# Reading an Interface: A Nanobody Against a Glutaredoxin-like Protein

The target, a glutaredoxin-like protein from Heteroscleromorpha (possibly one domain of it): MAARFLSSFSRQLPVLTFFTKQGGCSLCEEARTILDKYKDQFVYEEVCIDTSEGAKWYEAYKHDIPVLHINGRYLMKHRINEDKLLEALSSK

The starting nanobody (VHH): QVQLVESGGGLVQAGGSLRLSCAASGSISDNYMMGWYRQAPGKQRELVATISSNDDIDYADSVKGRFTISRDNAKNTVYLQMNSLKPEDTAVYYCRHIAFSYNDPYDYWGQGTQVTVSS

Computed backbone of the complex, before any changes:
């Protein structure tokens, strides 16, 4: 039990995807500050929706930035609820 | 494919209330965000309120405390209760559903319903 738990925890961190845009996003900067506190608990992926790499998300999220997904599933947006974030990180 | 049917718009005096409904049908994923956006003449479309499949709820600052979004999972329907309406709330209100299929968004919009708040 303990060995399996430690192995699973140490072997695979969830992928946190942070959807943002270039420049002028104070909510995005607030979210980054909170995410940085927990950066050892996830694999960080950033998608900038107003670049060519993130363009498929522009129409989906241009009114909702910033958005967080965990392992490809929508989690929350705009302002980070730290309790919900920690809960999602621990259940993975 | 998701289809959205909106209802509940109309004309109301300032301080009044309206309740918007949006029923979703078709292939409803368990990984989505759904809710209401609005657009006044000459302005950009803006978020009003959204609720996700994991019950994450978000409101625009301008409507907090006055508007309440809720969901009936059995009917795949979201509701927007709009209280203490102001002339500034006058807009076309659009229901929206975004489904996610392994990092690909599928975005659906209703045709919009007019809300007019007279002073």
């Amino acid at each position: 039990m303990a060995a399996r738990f430690l192995s699973s925890f140490s072997r695979q961190l969830p992928v946190l995807t942070f959807f943002t845009k270039q420049g002028g996003c104070s909510l995005c900067e607030e979210a980054r500050t909170i995410l940085d506190k927990y950066k050892d608990q996830f694999v960080y992926e950033e998608v900038c929706i107003d670049t060519s790499e993130g363009a498929k998300w522009y129409e989906a999220y241009k009114h909702d930035i910033p958005v967080l997904h965990i392992n490809g599933r929508y989690l929350m947006k705009h302002r980070i609820n730290e309790d919900k974030l920690l809960e999602a990180l621990s259940s993975k | 494919q998701v289809q959205l049917v909106e209802s509940g718009g109309g004309l109301v005096q300032a301080g009044g209330s309206l309740r918007l409904s949006c029923a979703a049908s078709g292939s409803i994923s368990d990984n989505y965000m759904m809710g209401w956006y609005r657009q006044a003449p000459g302005k950009q479309r803006e978020l009003v309120a959204t609720i996700s499949s994991n019950d994450d709820i978000d409101y625009a600052d301008s409507v907090k405390g006055r508007f309440t979004i809720s969901r009936d999972n059995a009917k795949n329907t979201v509701y927007l209760q709009m209280n203490s309406l102001k002339p500034e709330d006058t807009a076309v209100y659009y229901c929206r559903h975004i489904a996610f299929s392994y990092n690909d968004p599928y975005d659906y919009w209703g045709q919009g319903t007019q809300v007019t708040v007279s002073s």

The site on the target spans a helical stretch from Lys56 to Tyr61, a strand from Arg73 to Lys77, neighboring loops and the helical residue Lys84. The binder's CDR1 and CDR2 lie along the strand, CDR3 faces the helical stretch, and framework residues meet the loop at His63 and Asp64.

All structures and binding outcomes here are computed predictions, not measurements. Numbering is sequential along each chain and follows no antibody scheme. Substituted residues always belong to the binder, and the residues they contact belong to the target. Each mutant is made from the running best and compared with it.

## 1. M33I + F100V + N103H + D104G

In CDR1, Met33 packs on Tyr74 and Lys77. In CDR3, Phe100 contacts Trp57, Tyr61, His69 and Tyr74, Asn103 makes a backbone hydrogen bond to Lys56, and Asp104 forms a salt bridge with that lysine. What happens when all four change?

Result: The mutant is a better predicted binder and becomes the running best. Ile33 packs on Tyr61 and Tyr74, Val100 touches only Trp57, and His103 keeps the backbone bond. Gly104 gives up the salt bridge, while the binder's Pro105 gains contact with Lys56. The branched side chains may fit the aromatic surface more comfortably, though this mutant alone cannot assign credit.

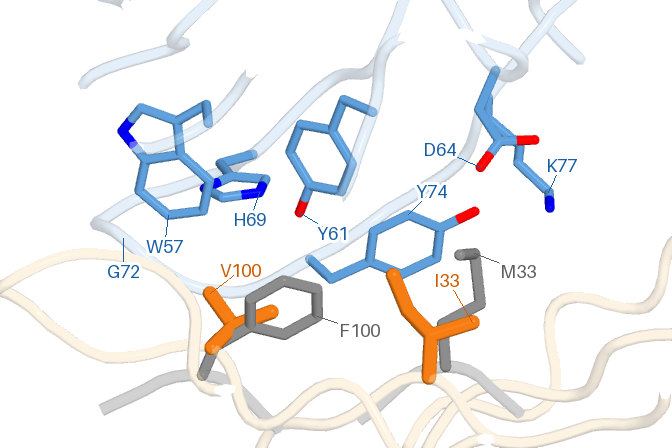
F100V and M33I near the target's Trp57, Tyr61 and Tyr74, with old side chains gray, new ones orange and target residues blue. These views use one predicted model apiece and draw its polar contacts as dashes; the discussion ignores those that don't recur across predictions.

## 2. N31R

Asn31 in CDR1 hydrogen-bonds to the backbone of Gly72 and Tyr74 and rests against Arg73. How does arginine fare here?

Result: The substitution is predicted to destabilize the complex severely, and no reliable pose emerges. A long, positive side chain probably suits neither the close approach to the backbone nor the charge of Arg73.

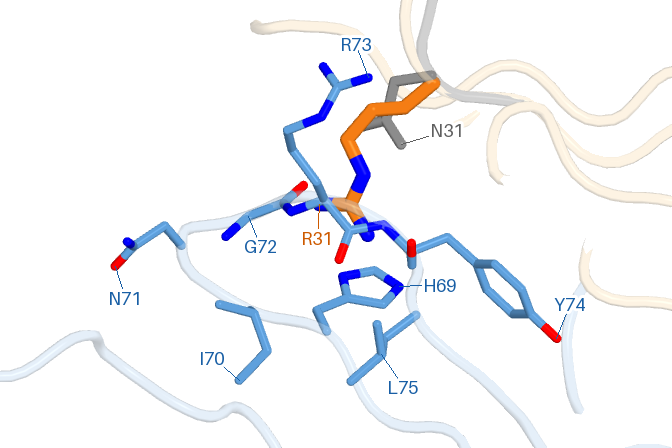
N31R overlaid on the earlier pose, beside the target's Gly72, Arg73 and Tyr74.

## 3. I33G + N54L + D58W + I98V

Ile33 packs on Tyr61 and Tyr74, and Ile98 in CDR3 on Ala60. In CDR2, Asn54 bonds to the backbone of Tyr74 and Leu75, while Asp58 pairs with Lys77 and hydrogen-bonds to His78, though it lies near the like-charged Asp64. What does this combination do?

Result: The predicted effect is strongly negative, with the binder's placement uncertain. Glycine removes a packing side chain, and leucine and tryptophan cannot reproduce the polar contacts they replace. Any of these could be responsible.

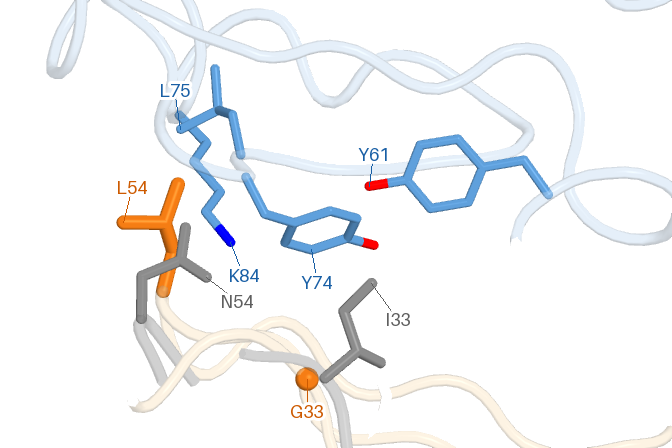
N54L and I33G overlaid on the earlier pose, near the target's Tyr61, Tyr74 and Leu75.

## 4. N54H + R96H

Asn54 bonds to the backbone of Tyr74 and Leu75, and Arg96 in CDR3 to the backbone of Glu59. What follows if both become histidine?

Result: This is a much poorer predicted binder, without a dependable pose. Histidine can hydrogen-bond, but its ring may match neither the geometry of asparagine's amide nor the reach of arginine.

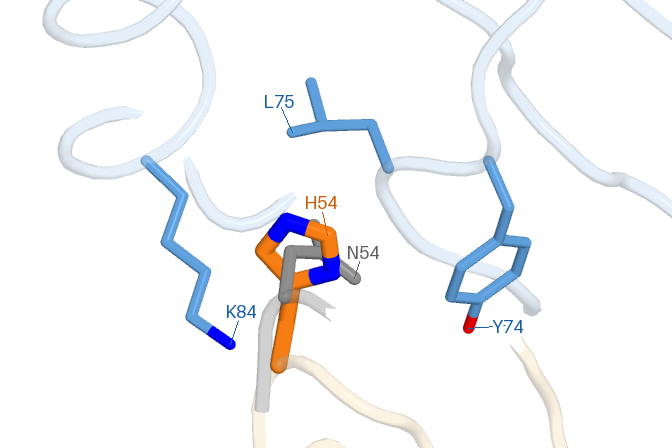
N54H beside the target's Tyr74, Leu75 and Lys84.

## 5. S52R + D56T

Both positions lie in CDR2. Ser52 sits against Tyr74, while Asp56 hydrogen-bonds to Tyr74, packs on it and Met76, and forms a salt bridge with Lys84. How does the complex respond?

Result: The pair is predicted to destabilize it greatly, leaving no trustworthy pose. Arginine may crowd Tyr74, and the two substitutions together make the loop more positive beside the target's lysines.

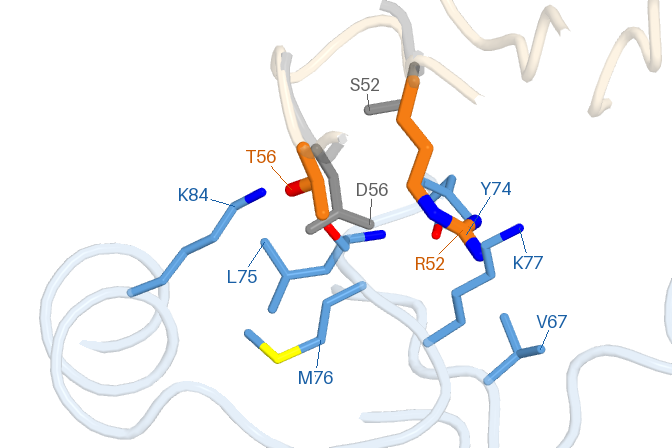
D56T and S52R overlaid on the earlier pose, near the target's Tyr74, Met76 and Lys84.

## 6. V100F

Val100 packs only on Trp57. What is the effect of restoring the original phenylalanine?

Result: The predicted effect is large and negative. Phe100 again reaches Trp57, Tyr61, His69 and Tyr74, but three other binder contacts disappear: Ile33 with Tyr61, Ile98 with Ala60, and Thr50's hydrogen bond to Lys77. The ring seems to gain its contacts at its neighbors' expense. This single substitution shows that valine is favored in this background.

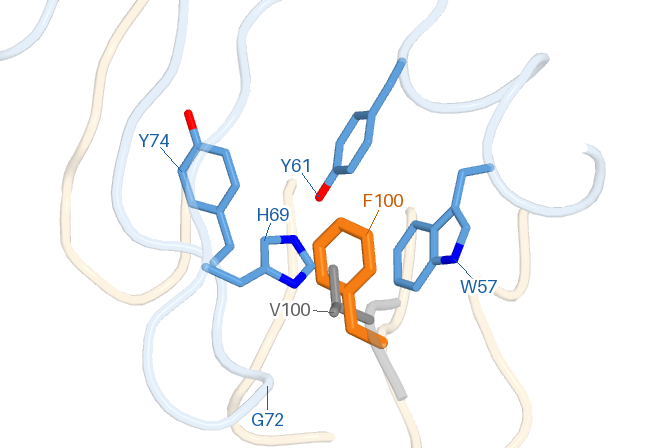
V100F among the target's Trp57, Tyr61, His69 and Tyr74.

## 7. N31W + N54V + D56I + P105M

Asn31 and Asn54 bond to the target's backbone between Gly72 and Leu75. Asp56 engages Tyr74, Met76 and Lys84, and Pro105 in CDR3 packs on Lys56, Trp57 and Ala60. How do hydrophobic replacements perform?

Result: The mutant is a far poorer predicted binder and cannot be placed with confidence. Exposed backbone groups need polar partners, so stripping three away from the strand is a plausible cause. The role of Met105 cannot be separated.

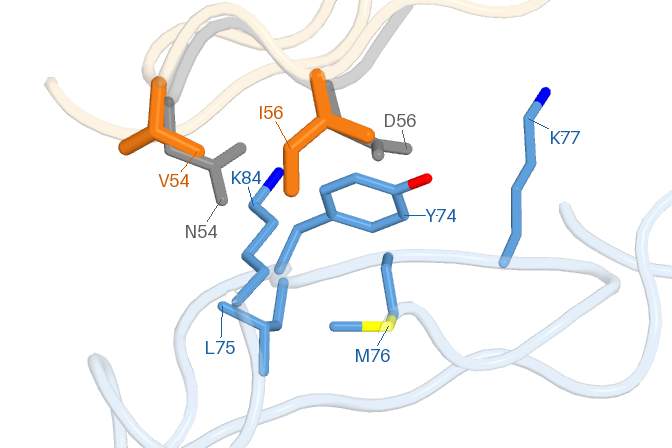
D56I and N54V overlaid on the earlier pose, along the target's Tyr74 to Lys77 and Lys84.

## 8. N54K

Asn54 hydrogen-bonds to the backbone of Tyr74 and Leu75. What does lysine do in its place?

Result: On its own, it is predicted to destabilize the complex sharply. The backbone bonds vanish, and Lys54 brings its positive charge close to Arg73. Repulsion may contribute, but leucine, histidine and valine also appear here in unfavorable mutants, so loss of the compact amide is the likelier common thread.

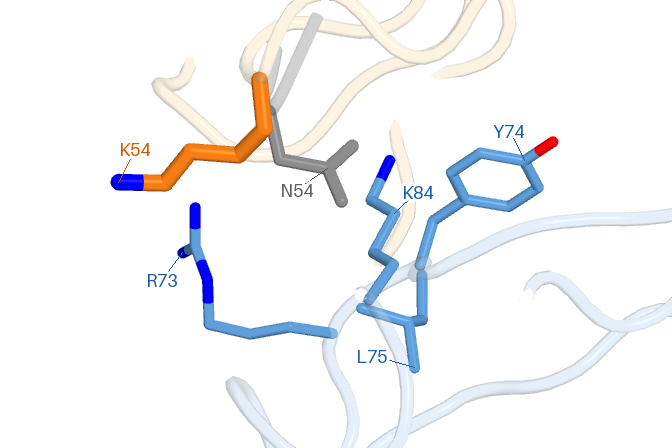
N54K near the target's Arg73, Tyr74 and Leu75.

## 9. D30N + D55N + D56G + P105L

Asp30 in CDR1 holds Arg73 through a salt bridge and a backbone hydrogen bond. Asp55 in CDR2 only grazes Lys84, Asp56 engages Tyr74, Met76 and Lys84, and Pro105 rests on Lys56, Trp57 and Ala60. What is the combined effect?

Result: The predicted effect is strongly negative, and the pose is unresolved. Removing three acids probably weakens the charge match to a basic surface, although Leu105 could also contribute.

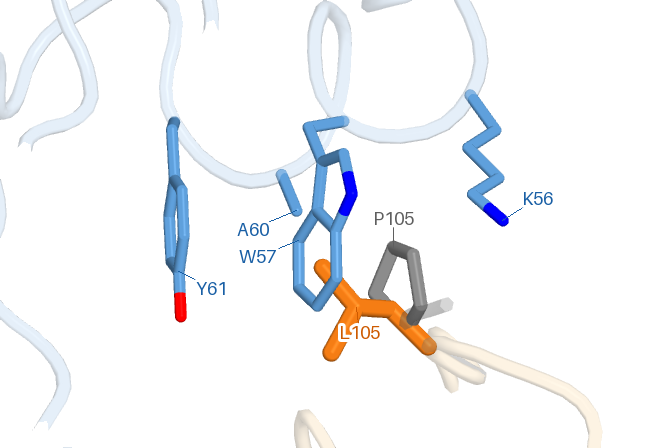
P105L overlaid on the earlier pose, against the target's Lys56, Trp57, Ala60 and Tyr61.

## 10. I33M + V100F + Y102T + G104D

Ile33 packs on Tyr61 and Tyr74, and Val100 on Trp57. In CDR3, Tyr102 hardly meets Lys56, and Gly104 just brushes Lys56 and Trp57. What happens when three starting residues return alongside Thr102?

Result: A much poorer predicted binder emerges. Met33 shifts back to Tyr74 and Lys77, Phe100 regains its aromatic contacts, and Asp104 recovers its salt bridge. Thr102 skims Gly72, and the binder's Pro105 leaves Lys56. Given mutant 6, Phe100 is the leading suspect.

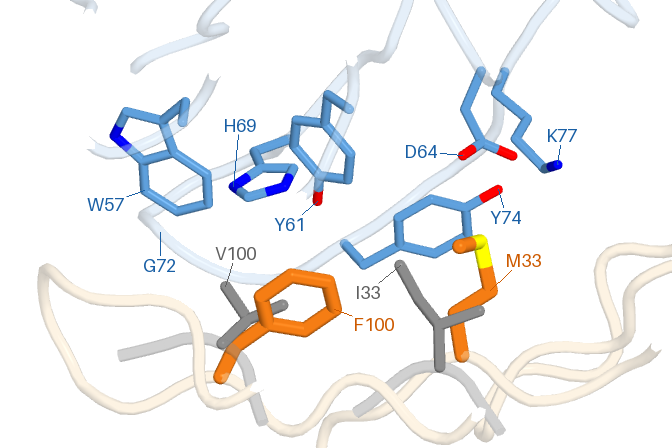
V100F and I33M near the target's Trp57, Tyr61, Tyr74 and Lys77.

## 11. S52A

Ser52 packs against Tyr74. Does removing its hydroxyl matter?

Result: The substitution is predicted to stabilize the complex, and it joins the running best. Ala52 still packs on Tyr74, while the binder's Asp58 loses its packing on Lys77. These contacts do not explain the gain, but a methyl group may suit the aromatic ring better than a hydroxyl with no partner on the target.

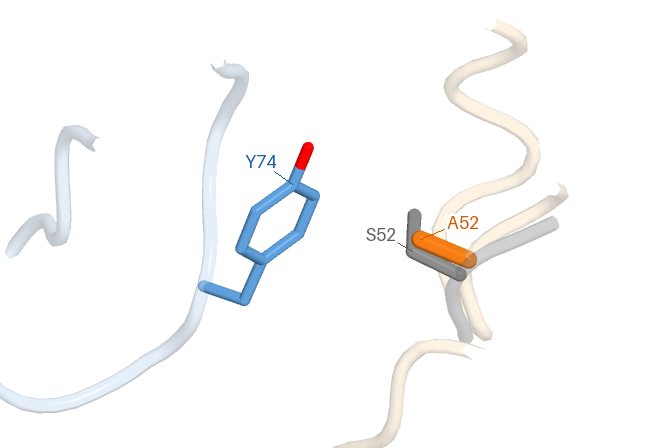
S52A against the target's Tyr74.

## 12. N31W + D56I + I98V + G104A

Asn31 packs on Arg73 and bonds to the Tyr74 backbone, and Asp56 engages Tyr74, Met76 and Lys84. Ile98 touches Ala60, and Gly104 lies at the fringe of Lys56 and Trp57. How does this set fare?

Result: It is predicted to destabilize the complex heavily and yields no credible pose. It shares N31W and D56I with mutant 7, which points toward lost polar contacts on the strand without isolating either position.

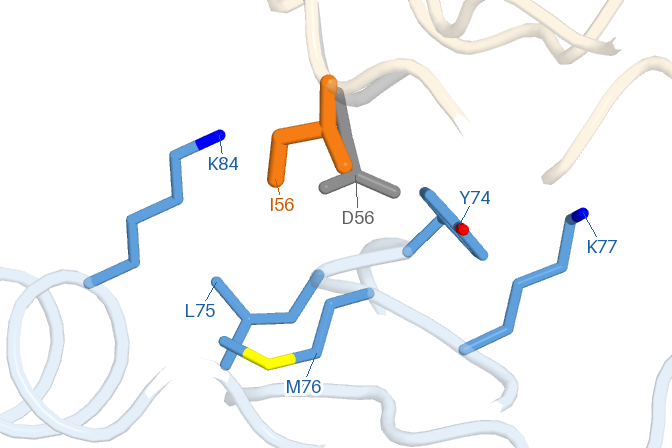
D56I overlaid on the earlier pose, near the target's Tyr74, Met76 and Lys84.

## 13. G104D + P105Y

Gly104 makes only glancing contact with Lys56 and Trp57, while Pro105 packs on both and on Ala60. What do aspartate and tyrosine bring?

Result: The predicted effect is positive, and both substitutions are carried forward. Tyr105 packs on Trp57 and Ala60 and hydrogen-bonds to the Lys56 backbone. Asp104 merely brushes Trp57 and forms no salt bridge, so tyrosine is the likelier contributor, though it is not tested alone.

Elsewhere, the binder's Tyr37, Asp58 and Tyr102 gain packing on the target's His63, Lys77 and Asn71, respectively. The binder's Ile98 and Val100 lose their packing on Ala60 and Trp57.

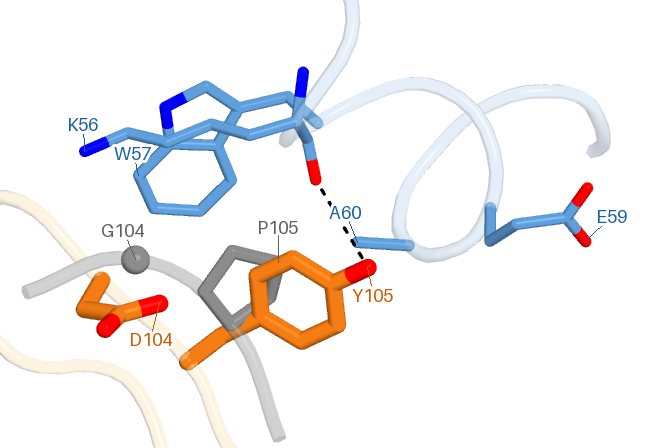
P105Y and G104D beside the target's Lys56, Trp57, Glu59 and Ala60.

## 14. N31D

Asn31 bonds to the backbone of Gly72 and Tyr74 and packs on Arg73. How does an acid of similar shape compare?

Result: Predicted binding is essentially unchanged, so the running best keeps Asn31. Asp31 retains the Arg73 packing and the Tyr74 bond but loses the bond to Gly72, presumably because it lacks the amide donor. Its negative charge near Arg73 may offset that loss.

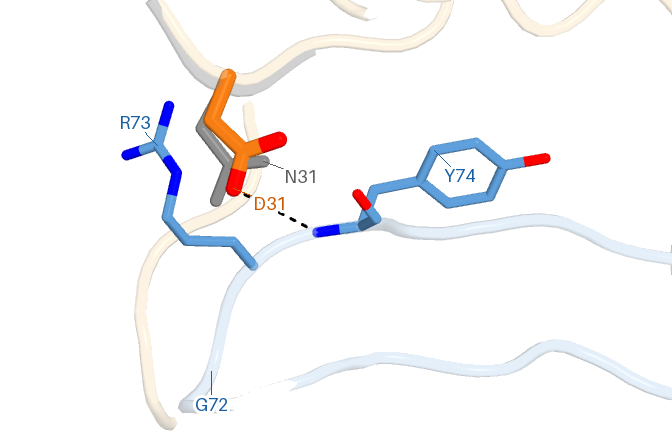
N31D beside the target's Gly72, Arg73 and Tyr74.

## 15. D30T + D56M + D104N + D107N

Asp30 pairs with Arg73, and Asp56 bonds to Tyr74 and packs on it and Met76. In CDR3, Asp104 and Asp107 only graze Trp57 and Glu59, respectively. What if all four become neutral?

Result: The mutant is a far poorer predicted binder. Thr30 keeps the backbone bond to Arg73 but not the salt bridge, and Met56 leaves Tyr74 and Met76 for Lys84. The binder's Ile33 also loses Tyr61, and its Asp58 loses His78. Both new asparagines remain peripheral, so positions 30 and 56 probably matter most.

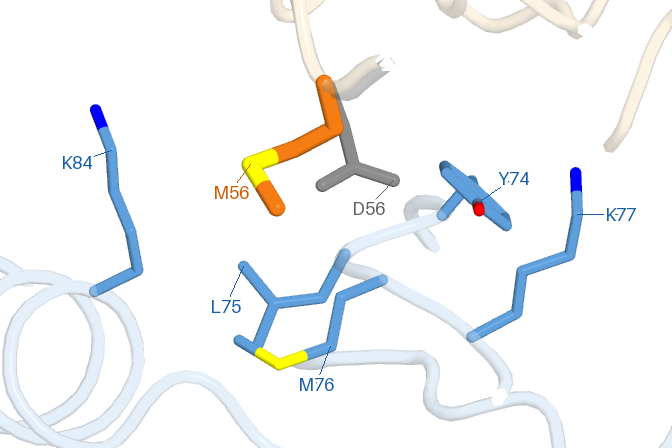
D56M near the target's Tyr74, Met76 and Lys84.

## 16. N31D + Y102A

Asn31 contacts Gly72, Arg73 and Tyr74, while Tyr102 packs on the loop residues Asn71 and Gly72. What happens when they change together?

Result: The predicted effect is neutral, and the running best stands. Asp31 behaves as in mutant 14, Ala102 scarcely reaches Gly72, and the binder's Asp58 sits near the like-charged Asp64. Since N31D alone is also neutral, the Tyr102 ring appears to contribute little.

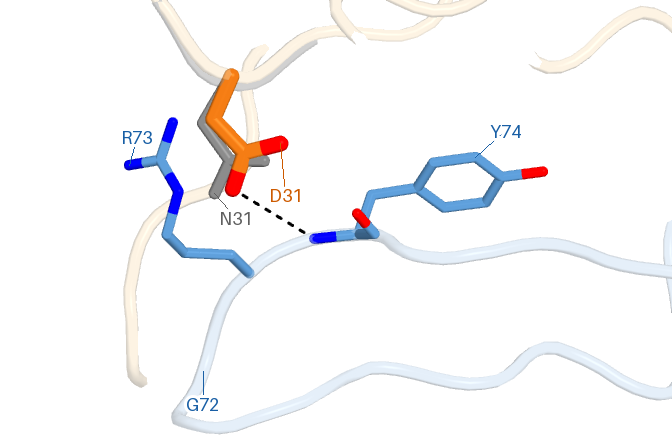
N31D next to the target's Gly72, Arg73 and Tyr74.

## 17. D56I + Y105W

Asp56 bonds to Tyr74 and packs on it and Met76. Tyr105 bonds to the Lys56 backbone and packs on Trp57 and Ala60. How do isoleucine and tryptophan compare?

Result: The pair is predicted to destabilize the complex substantially. Trp105 keeps tyrosine's contacts and adds Glu59, and the binder's Val100 regains Trp57. Ile56, however, packs only on Lys84, while the binder's Ile33 loses Tyr61 and its Tyr37 loses packing on His63 and a hydrogen bond to Asp64. The resemblance to mutant 15 implicates position 56, though the larger ring may also shift the binder.

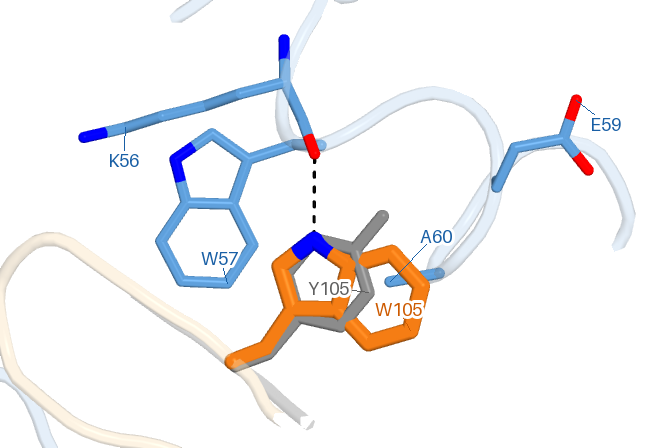
Y105W against the target's Lys56, Trp57, Glu59 and Ala60.

## What this target wants from a binder

The best design overall is mutant 13, a far better predicted binder than the start, with a confidently modelled interface. It carries M33I + S52A + F100V + N103H + P105Y, and position 104 is aspartate again.

Its sequence: QVQLVESGGGLVQAGGSLRLSCAASGSISDNYIMGWYRQAPGKQRELVATIASNDDIDYADSVKGRFTISRDNAKNTVYLQMNSLKPEDTAVYYCRHIAVSYHDYYDYWGQGTQVTVSS

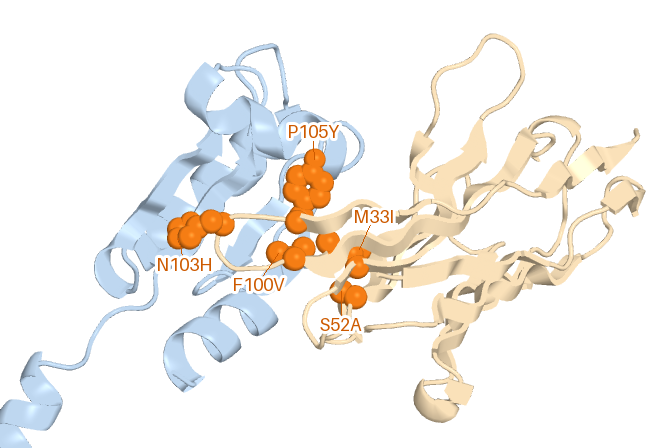
The final complex, with the target pale blue, the binder pale orange and side chains that differ from the start as orange spheres.

Along the target's strand, the predictions favor short polar side chains: asparagine or aspartate at binder position 31 and asparagine at 54, all bonding to backbone. They also favor keeping the binder's Asp30, Asp56 and Asp58, which face the target's Arg73, Tyr74 and Lys77. Every mutant that replaces Asp56 is a much poorer predicted binder, although these three acids are never changed alone.

On the aromatic surface, the predictions favor compact nonpolar residues: alanine at binder position 52, valine at 100 and, less certainly, isoleucine at 33. Tyrosine at 105 appears to suit the target's Trp57 and Ala60, while 102 tolerates alanine. The binder's Tyr37, Arg45 and Arg96 hold the region from Glu59 to Asp64, and its Thr50 and Asp61 meet the target's Lys77 and Arg79, but their individual importance is untested.

The predictions disfavor positive charges near the target's Arg73, hydrophobic replacements for the strand's polar partners, and phenylalanine at binder position 100, where extra contacts appear to cost others.